# Editing a nanobody against elongation factor 1-beta

The target is archaeal elongation factor 1-beta: MGQVLLTFEIMPNGLEVDLDTMRKGVETKISGFCKIEQVEIKPIAFGLKALMMNIVVEDEEGMMDRVEAEIGSVEGVQSARVFALNKI

The starting nanobody, numbered sequentially along its chain: QVQLQESGGGVVGPGGSLRLACAFSGRVSDIYGRAWFRQTPGEERDFVAAIYEEYGLISYGDFVEGRFTITRDNAKNTVNLQMNFLKPEDTADYYCAAHVQVRPYTSYDYWGQGTQVTVSS

Structure prediction before any mutation:
């Protein structure tokens, strides 16, 4: 079984969300079954920013949906979606 | 290109209400966010409210405290700011803005000319 590099775009609920706190919440939620390679901040508009997170997971059926659900459950997260997918 | 025109500013007593409108024209399909800002002389612009339609997100500045509501009218290509319970502190020039993304690597902000809101004590 191979591995997949997922790039997630994670949107906060609004400008008031502390992105560092949100990032730590995401990391805590998923680090048990994902390897987080890189985290960056992406400006969106009018001061709104998103987290861009590069995550390595096993290439298993339903794994991407599971990661999305776990990230989406974190306090302060409005949405999480796969921005890019690369097999490695 | 996107053009923006504000309307609805004026003078009101404390506790009063005003409704601002911003009409968008031109290449409106490239707009990724629509917002209101305000500015008093000698200060930087303050964020008031924004709609990020692609993300299903509406955001307000802390000072709004539930008193303002931003809405979009797709039929008229307008965004409105309903301002209730106005305070003297809300006196400012109110500007609408559009965030346009042209390519994955470039974006532009377009601004209206502003509309004055005055809340006299």
């Amino acid at each position: 079984m191979g591995q997949v590099l997922l790039t997630f775009e994670i949107m906060p609920n609004g400008l008031e969300v502390d992105l560092d706190t949100m990032r730590k919440g995401v990391e805590t939620k998923i680090s048990g079954f994902c390897k987080i390679e890189q985290v960056e901040i992406k400006p969106i508009a009018f001061g709104l920013k998103a987290l861009m997170m590069n995550i390595v997971v096993e290439d298993e059926e339903g794994m991407m949906d599971r990661v999305e659900a776990e990230i989406g459950s974190v306090e302060g997260v409005q949405s999480a979606r796969v921005f890019a997918l690369n097999k490695i | 290109q996107v053009q923006l025109q504000e309307s609805g500013g004026g003078v009101v007593g404390p506790g009063g209400s005003l409704r601002l409108a911003c009409a968008f024209s031109g290449r409106v399909s490239d707009i990724y966010g629509r917002a209101w800002f305000r500015q008093t002389p000698g200060e930087e612009r303050d964020f008031v409210a924004a709609i990020y339609e692609e993300y299903g997100l509406i955001s307000y500045g802390d000072f709004v405290e539930g008193r303002f509501t931003i809405t979009r009218d797709n039929a008229k290509n307008t965004v409105n700011l309903q301002m209730n319970f106005l305070k003297p502190e809300d006196t400012a020039d109110y500007y609408c803005a559009a965030h346009v993304q042209v390519r994955p690597y470039t974006s532009y902000d377009y601004w209206g000319q502003g509309t004055q809101v005055t809340v006299s004590s």

Every structure and every change in binding described here comes from computation, and none has been measured.

## 1. Y52W and E53I

Is the variant with Y52W and E53I an improvement over the starting design? Yes, it is predicted to bind better.

In the binder's CDR2, Tyr52 packs against target Ala45 and Leu48 and hydrogen-bonds to the Ala45 backbone. Trp52 keeps that bond and the Leu48 contact, and its larger ring reaches target Leu15. The backbones of binder Tyr55 and Gly56 also gain hydrogen bonds to target Gln78. Position 53 has no lasting contact before or after, so tryptophan is the likelier contributor, though the edits are not tested separately. This variant becomes the current lead.

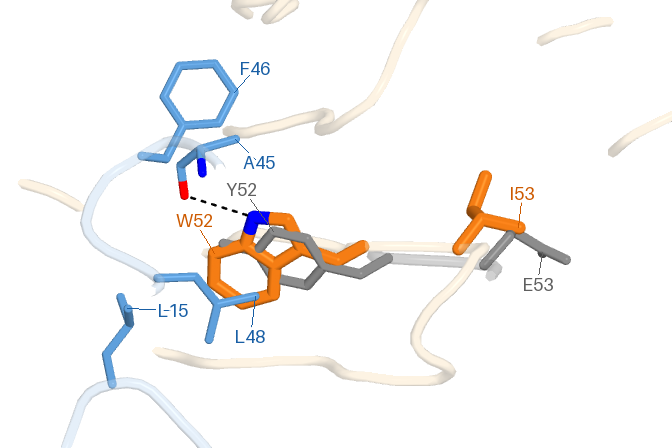
Y52W and E53I, with old side chains in gray, new ones in orange, and target Leu15, Ala45, Phe46 and Leu48 in blue. Dashes in these pictures mark polar contacts in a single prediction; some don't hold up in repeat predictions, and the text doesn't count them.

## 2. L57I

What does L57I do to predicted affinity? It raises it by a large margin.

Leu57 in CDR2 lies against target Asn13, Leu48 and Gln78. Ile57 keeps the last two and trades polar Asn13 for hydrophobic Met11, while binder Trp52 gains contact with target Phe46. Isoleucine is the same size as leucine but branches closer to the backbone, so the gain probably reflects a shape better suited to this greasy patch. The edit is carried forward.

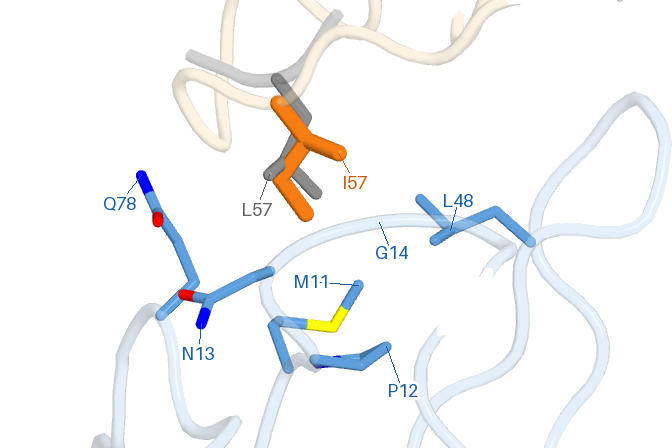
L57I beside target Met11, Pro12, Asn13, Gly14, Leu48 and Gln78.

## 3. R34W

What happens if we go with R34W? Very little: predicted binding is roughly unchanged.

Arginine and tryptophan alike only graze target Phe46 from this CDR1 position. Elsewhere, binder Tyr55 gains packing and a hydrogen bond with target Glu9, but binder Trp52 stops packing against target Ala45, and binder His99 loses its hydrogen bond to the backbone of target Ile44. These changes may cancel. The current lead stays.

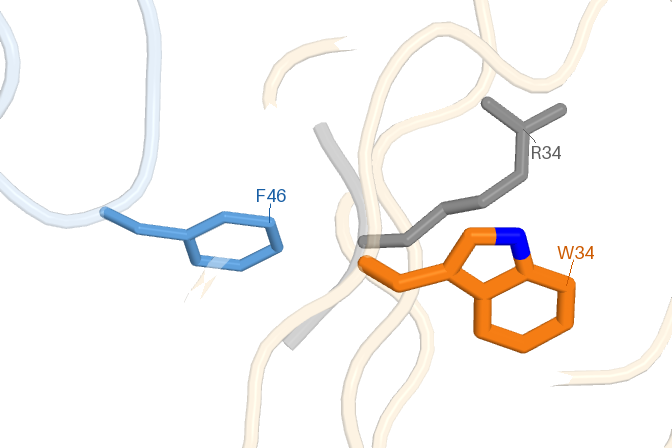
R34W beside target Phe46.

## 4. R34I and A35V

Is modelled binding diminished in the variant with R34I and A35V? Yes, greatly.

In the current lead's CDR1, Arg34 brushes target Phe46 and Ala35 rests against it. The variant cannot be placed reliably on the target, so its contacts are unknown. Valine may crowd the target's ring where alanine fits, but either edit could be responsible. Neither is kept.

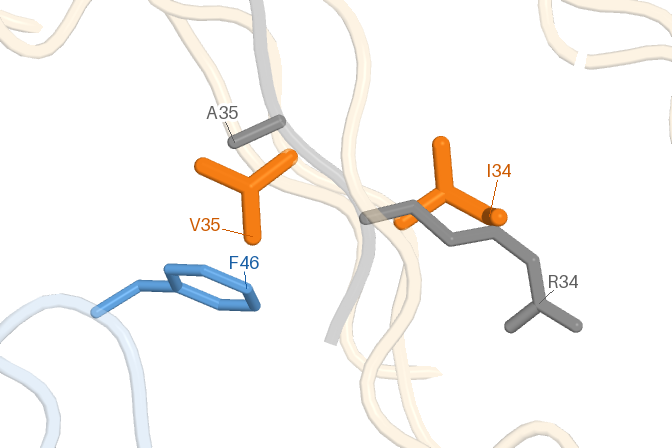
A35V and R34I beside target Phe46.

## 5. Y32W, W52Y, I57L and H99T

What is the outcome of Y32W, W52Y, I57L and H99T together? A large reduction in predicted binding.

Two edits restore starting residues in CDR2: Tyr52 gives up target Leu15 and Phe46, and Leu57 gives up target Met11. In CDR3, Thr99 still meets target Ala45 and Phe46 but lacks histidine's hydrogen bond to the Ile44 backbone. Binder position 32 remains peripheral, and binder Ser59 lets go of target Leu15. Although binder Tyr55 gains target Glu9, the lost hydrophobic packing plausibly matters more. The current lead stands.

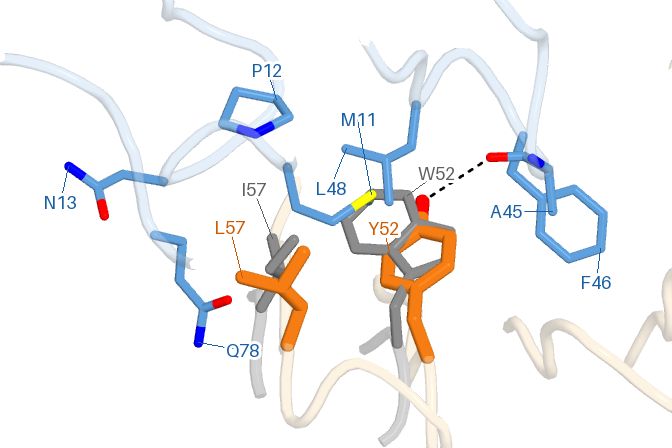
W52Y and I57L with target Met11, Pro12, Asn13, Ala45, Phe46, Leu48 and Gln78.

## 6. Y55F and S59R

Can anyone say whether Y55F with S59R improves predicted affinity? No, affinity is expected to drop sharply.

Both sit in CDR2. Tyr55 lies against target Met11 and Ile44, while Ser59 touches target Leu15 and hydrogen-bonds to its backbone. The edits remove both hydroxyls and put a long, charged side chain where a small one fitted. No dependable pose emerges to show which change matters, and both are dropped.

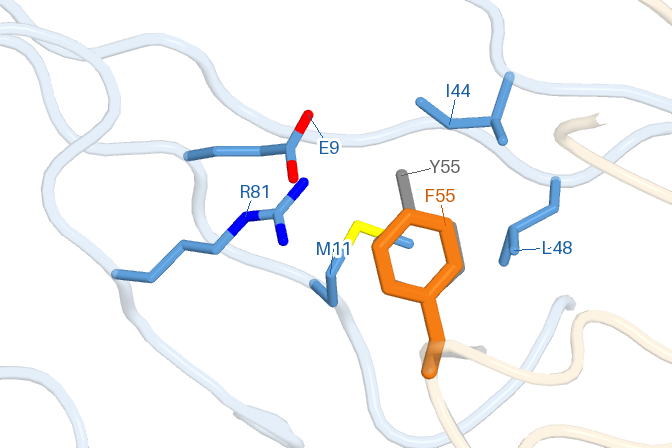
Y55F with target Glu9, Met11, Ile44, Leu48 and Arg81.

## 7. Y55F and A97K

Is the variant with Y55F and A97K an improvement over the current lead? No, the prediction is a long step backward.

Binder Phe55 retains the packing with target Met11 and Ile44, but its backbone no longer bonds to target Gln78. In CDR3, Lys97 touches target Phe46 as Ala97 did. Burying a long, charged side chain beside that ring is probably costly, although its share of the loss is not isolated. Neither edit is retained.

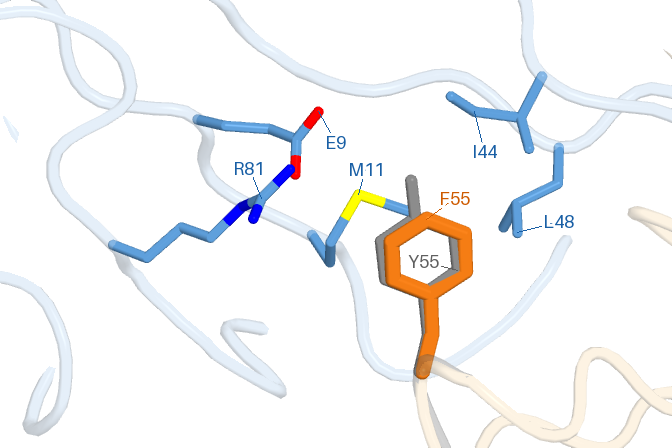
Y55F among target Glu9, Met11, Ile44, Leu48 and Arg81.

## 8. Y32L, G33A, R34W and R103N

What do Y32L, G33A, R34W and R103N do to predicted affinity? They raise it.

In CDR1, Gly33 only skims target Ala45 and Phe46, whereas Ala33, with its added methyl group, packs against Phe46. Binder Trp34 still just grazes that ring, and neither Leu32 nor CDR3's Asn103 makes a persistent contact. Over in CDR2, Glu54 gains a salt bridge to target Arg81 and Tyr55 gains packing and a hydrogen bond with target Glu9, while Trp52 loses its packing against target Ala45.

R34W alone also produced the Glu9 contacts, with no net benefit. That points to the alanine or the salt bridge as possible sources of the gain. All four edits enter the current lead.

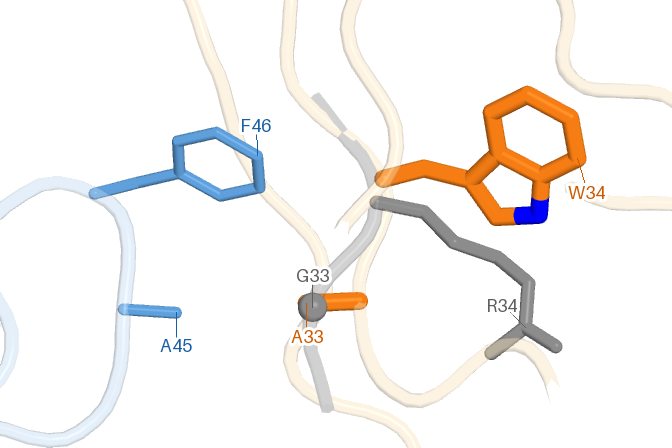
G33A and R34W beside target Ala45 and Phe46.

## 9. Y55L

What happens if we choose Y55L? Predicted binding gets weaker.

In CDR2, Leu55 still touches target Met11 and bonds through its backbone to target Gln78. Lacking tyrosine's ring and hydroxyl, however, it loses both the packing and the hydrogen bond with target Glu9. The salt bridge from binder Glu54 to target Arg81 goes too. This single edit suggests that hydrophobicity is not enough here, and that tyrosine's reach and polar tip matter. Tyr55 stays.

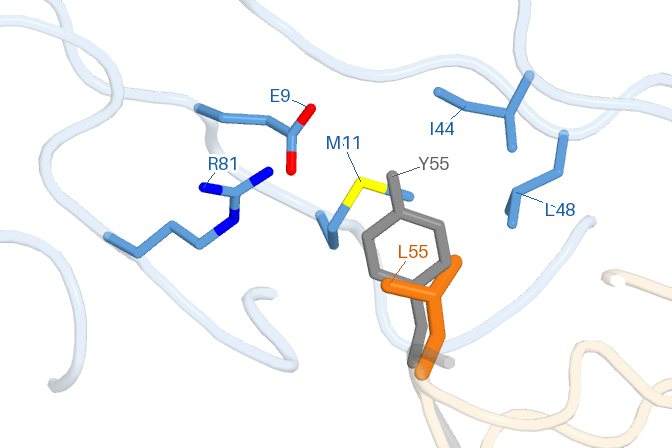
Y55L with target Glu9, Met11, Ile44, Leu48 and Arg81.

## 10. A35P, E54D, Y55F and I57Y

Is computed binding diminished by A35P, E54D, Y55F and I57Y? Yes, severely.

In the binder, the shorter Asp54 loses the salt bridge to target Arg81, and Phe55 loses target Glu9. Tyr57 gains a hydrogen bond to the backbone of target Pro12 but surrenders Leu48. Binder Pro35 still meets target Phe46, yet binder Ala33 and Trp52 come away from it, and Trp52 loses its bond to target Ala45. Binder Asp62 now contacts target Glu16, adding a hydrogen bond but bringing two negative charges together. The interface appears to shift unfavorably, and the variant is set aside.

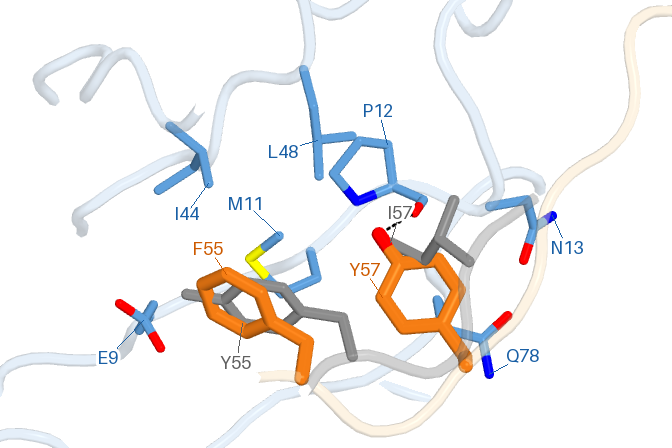
I57Y and Y55F with target Glu9, Met11, Pro12, Asn13, Ile44, Leu48 and Gln78.

## 11. A35M, I57M, H99L and D109W

What comes of A35M, I57M, H99L and D109W? A steep reduction in predicted binding.

Binder Ala35, His99 and Asp109 all touch target Phe46 in the current lead, while Ile57 covers target Met11, Leu48 and Gln78. The replacements are all hydrophobic, but the extra bulk at 35 and 109 may overfill the space around the ring. With no trustworthy pose, that remains a guess. None is adopted.

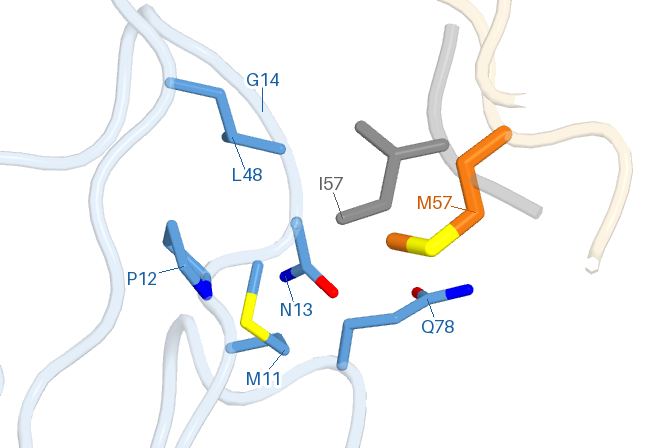
I57M, laid onto the earlier design's pose, with target Met11, Pro12, Asn13, Gly14, Leu48 and Gln78.

## 12. W52R, Y55N, A98S and D109E

Would you expect W52R, Y55N, A98S and D109E to improve affinity? They do not: predicted affinity falls a long way.

The current lead's two CDR2 rings, Trp52 and Tyr55, together cover target Glu9, Met11, Leu15, Phe46 and Leu48. Charged arginine and small, polar asparagine seem poor substitutes for those broad surfaces. The CDR3 edits also alter the surroundings of target Phe46. The variant's placement is too uncertain to settle the cause, and the current lead is unchanged.

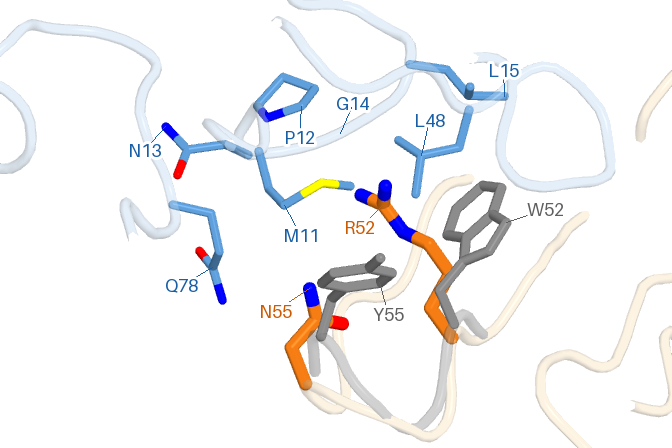
W52R and Y55N, laid onto the earlier design's pose, with target Met11, Pro12, Asn13, Gly14, Leu15, Leu48 and Gln78.

## 13. W52Y, Y55F, S59R and A98S

Does the variant with W52Y, Y55F, S59R and A98S improve on the current lead? No, it is predicted to be far worse.

Binder Tyr52 loses target Leu15 and Phe46 while picking up packing with Ile44 and Ala45. Binder Phe55 lacks the hydrogen bonds to target Glu9 and Gln78. Binder Arg59 leaves target Leu15 and bonds instead to Gln78 and the Pro12 and Asn13 backbones, while binder Ser98 stays marginal. Binder Gly56 and Ile57 lose target Gln78 and Leu48 respectively, and binder Asp62 nears the like-charged target Glu16. The new hydrogen bonds apparently cannot repay these costs, and the edits are discarded.

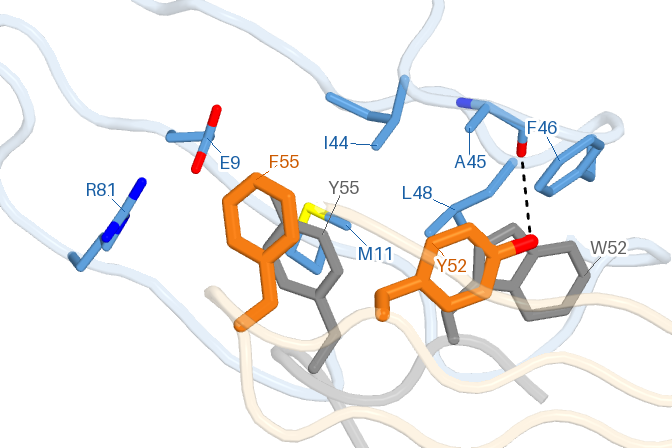
W52Y and Y55F with target Glu9, Met11, Ile44, Ala45, Phe46, Leu48 and Arg81.

## 14. A97D and D109E

What do A97D and D109E do to modelled affinity? They reduce it greatly.

Both CDR3 positions border target Phe46. Asp97 still touches the ring but presents a carboxylate where alanine offered a methyl group, and the longer Glu109 makes only glancing contact. Stripping water from a charge at 97 is a plausible cost, consistent with the earlier lysine variant, though neither isolates that position. The current lead stays.

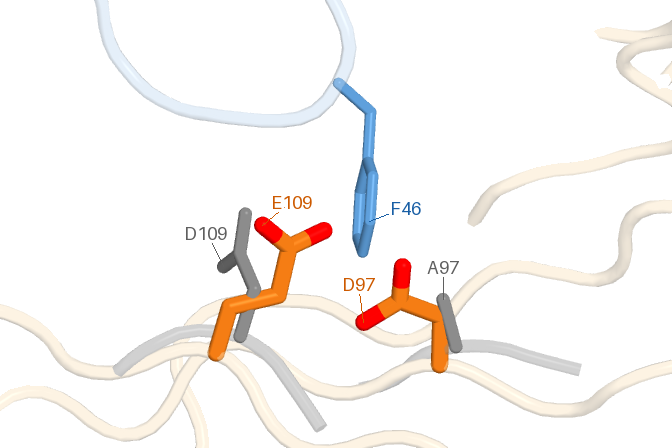
A97D and D109E beside target Phe46.

## 15. I57L, A97S, A98K and D109R

Is predicted binding diminished with I57L, A97S, A98K and D109R? Yes, by a wide margin.

Binder Leu57 exchanges target Met11 for Asn13, reversing the earlier favorable swap. In CDR3, Ser97 and Arg109 still touch target Phe46 and Lys98 only brushes it, so the contacts look similar although their chemistry may suit the ring less. Hydrogen bonds from binder Tyr55 to target Glu9 and from binder Ser59 to target Leu15 also disappear. Nothing is carried forward.

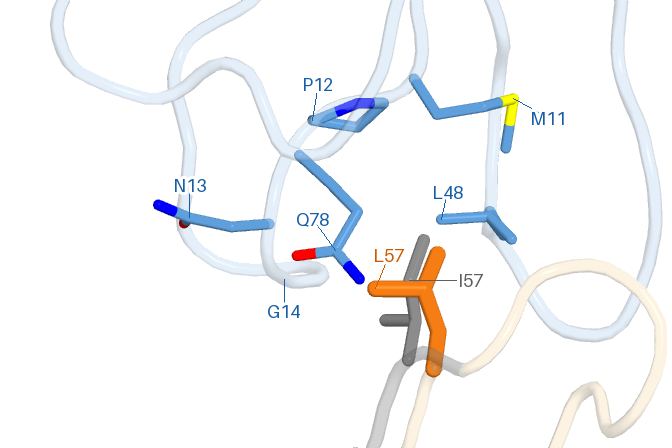
I57L with target Met11, Pro12, Asn13, Gly14, Leu48 and Gln78.

## 16. A35M, E54Q, G56Q and I57Q

What is the outcome of A35M, E54Q, G56Q and I57Q? A large reduction in computed binding.

In CDR2, glutamines replace the charge that pairs with target Arg81, the flexible glycine whose backbone bonds to target Gln78, and the isoleucine against target Met11 and Leu48. Binder Met35 adds bulk where alanine meets target Phe46. Any of these could hurt, but the variant has no reliable pose to distinguish them, and it is not kept.

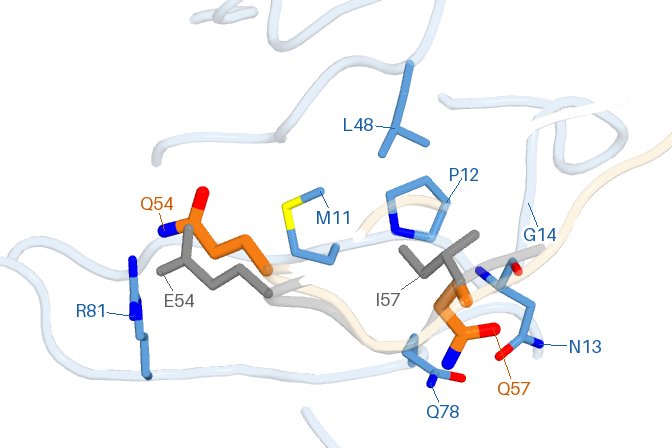
I57Q and E54Q, laid onto the earlier design's pose, with target Met11, Pro12, Asn13, Gly14, Leu48, Gln78 and Arg81.

## What the predictions favor

The best design overall is variant 8, which carries Y32L, G33A, R34W, Y52W, E53I, L57I and R103N. It is predicted to bind far better than the start, with a confidently modelled interface.

Its sequence is: QVQLQESGGGVVGPGGSLRLACAFSGRVSDILAWAWFRQTPGEERDFVAAIWIEYGIISYGDFVEGRFTITRDNAKNTVNLQMNFLKPEDTADYYCAAHVQVNPYTSYDYWGQGTQVTVSS

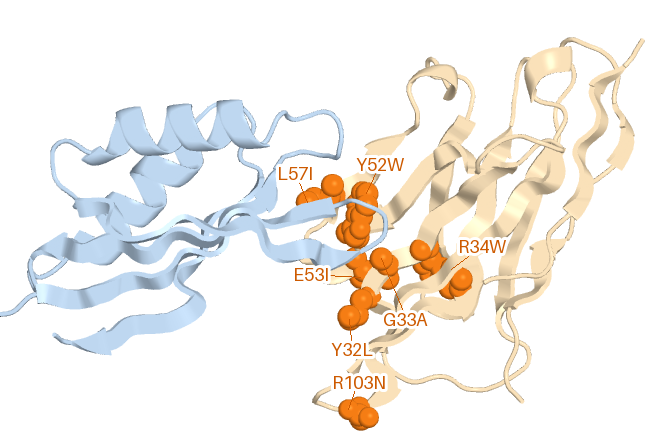
The final complex, with the target pale blue, the binder pale orange and side chains that differ from the start as orange spheres.

The predictions favor a binder that surrounds target Phe46, here with Ala33, Ala35, Phe37, Trp52, Ala97, His99 and Asp109. Small, nonpolar side chains seem to suit 33, 35 and 97, although that evidence comes from combined edits.

CDR2 carries most of the remaining interface. The clearest preferences, each shown by a single edit, are isoleucine over leucine at 57, against target Met11 and Leu48, and tyrosine over leucine at 55, reaching target Glu9. Less directly, the predictions support tryptophan at 52, glutamate at 54 for target Arg81, glycine at 56 for target Gln78, and serine at 59, which joins framework Phe47 against target Leu15.

They argue against extra bulk at binder position 35, charge at 97, and giving up CDR2's hydrophobic packing, even in exchange for new hydrogen bonds.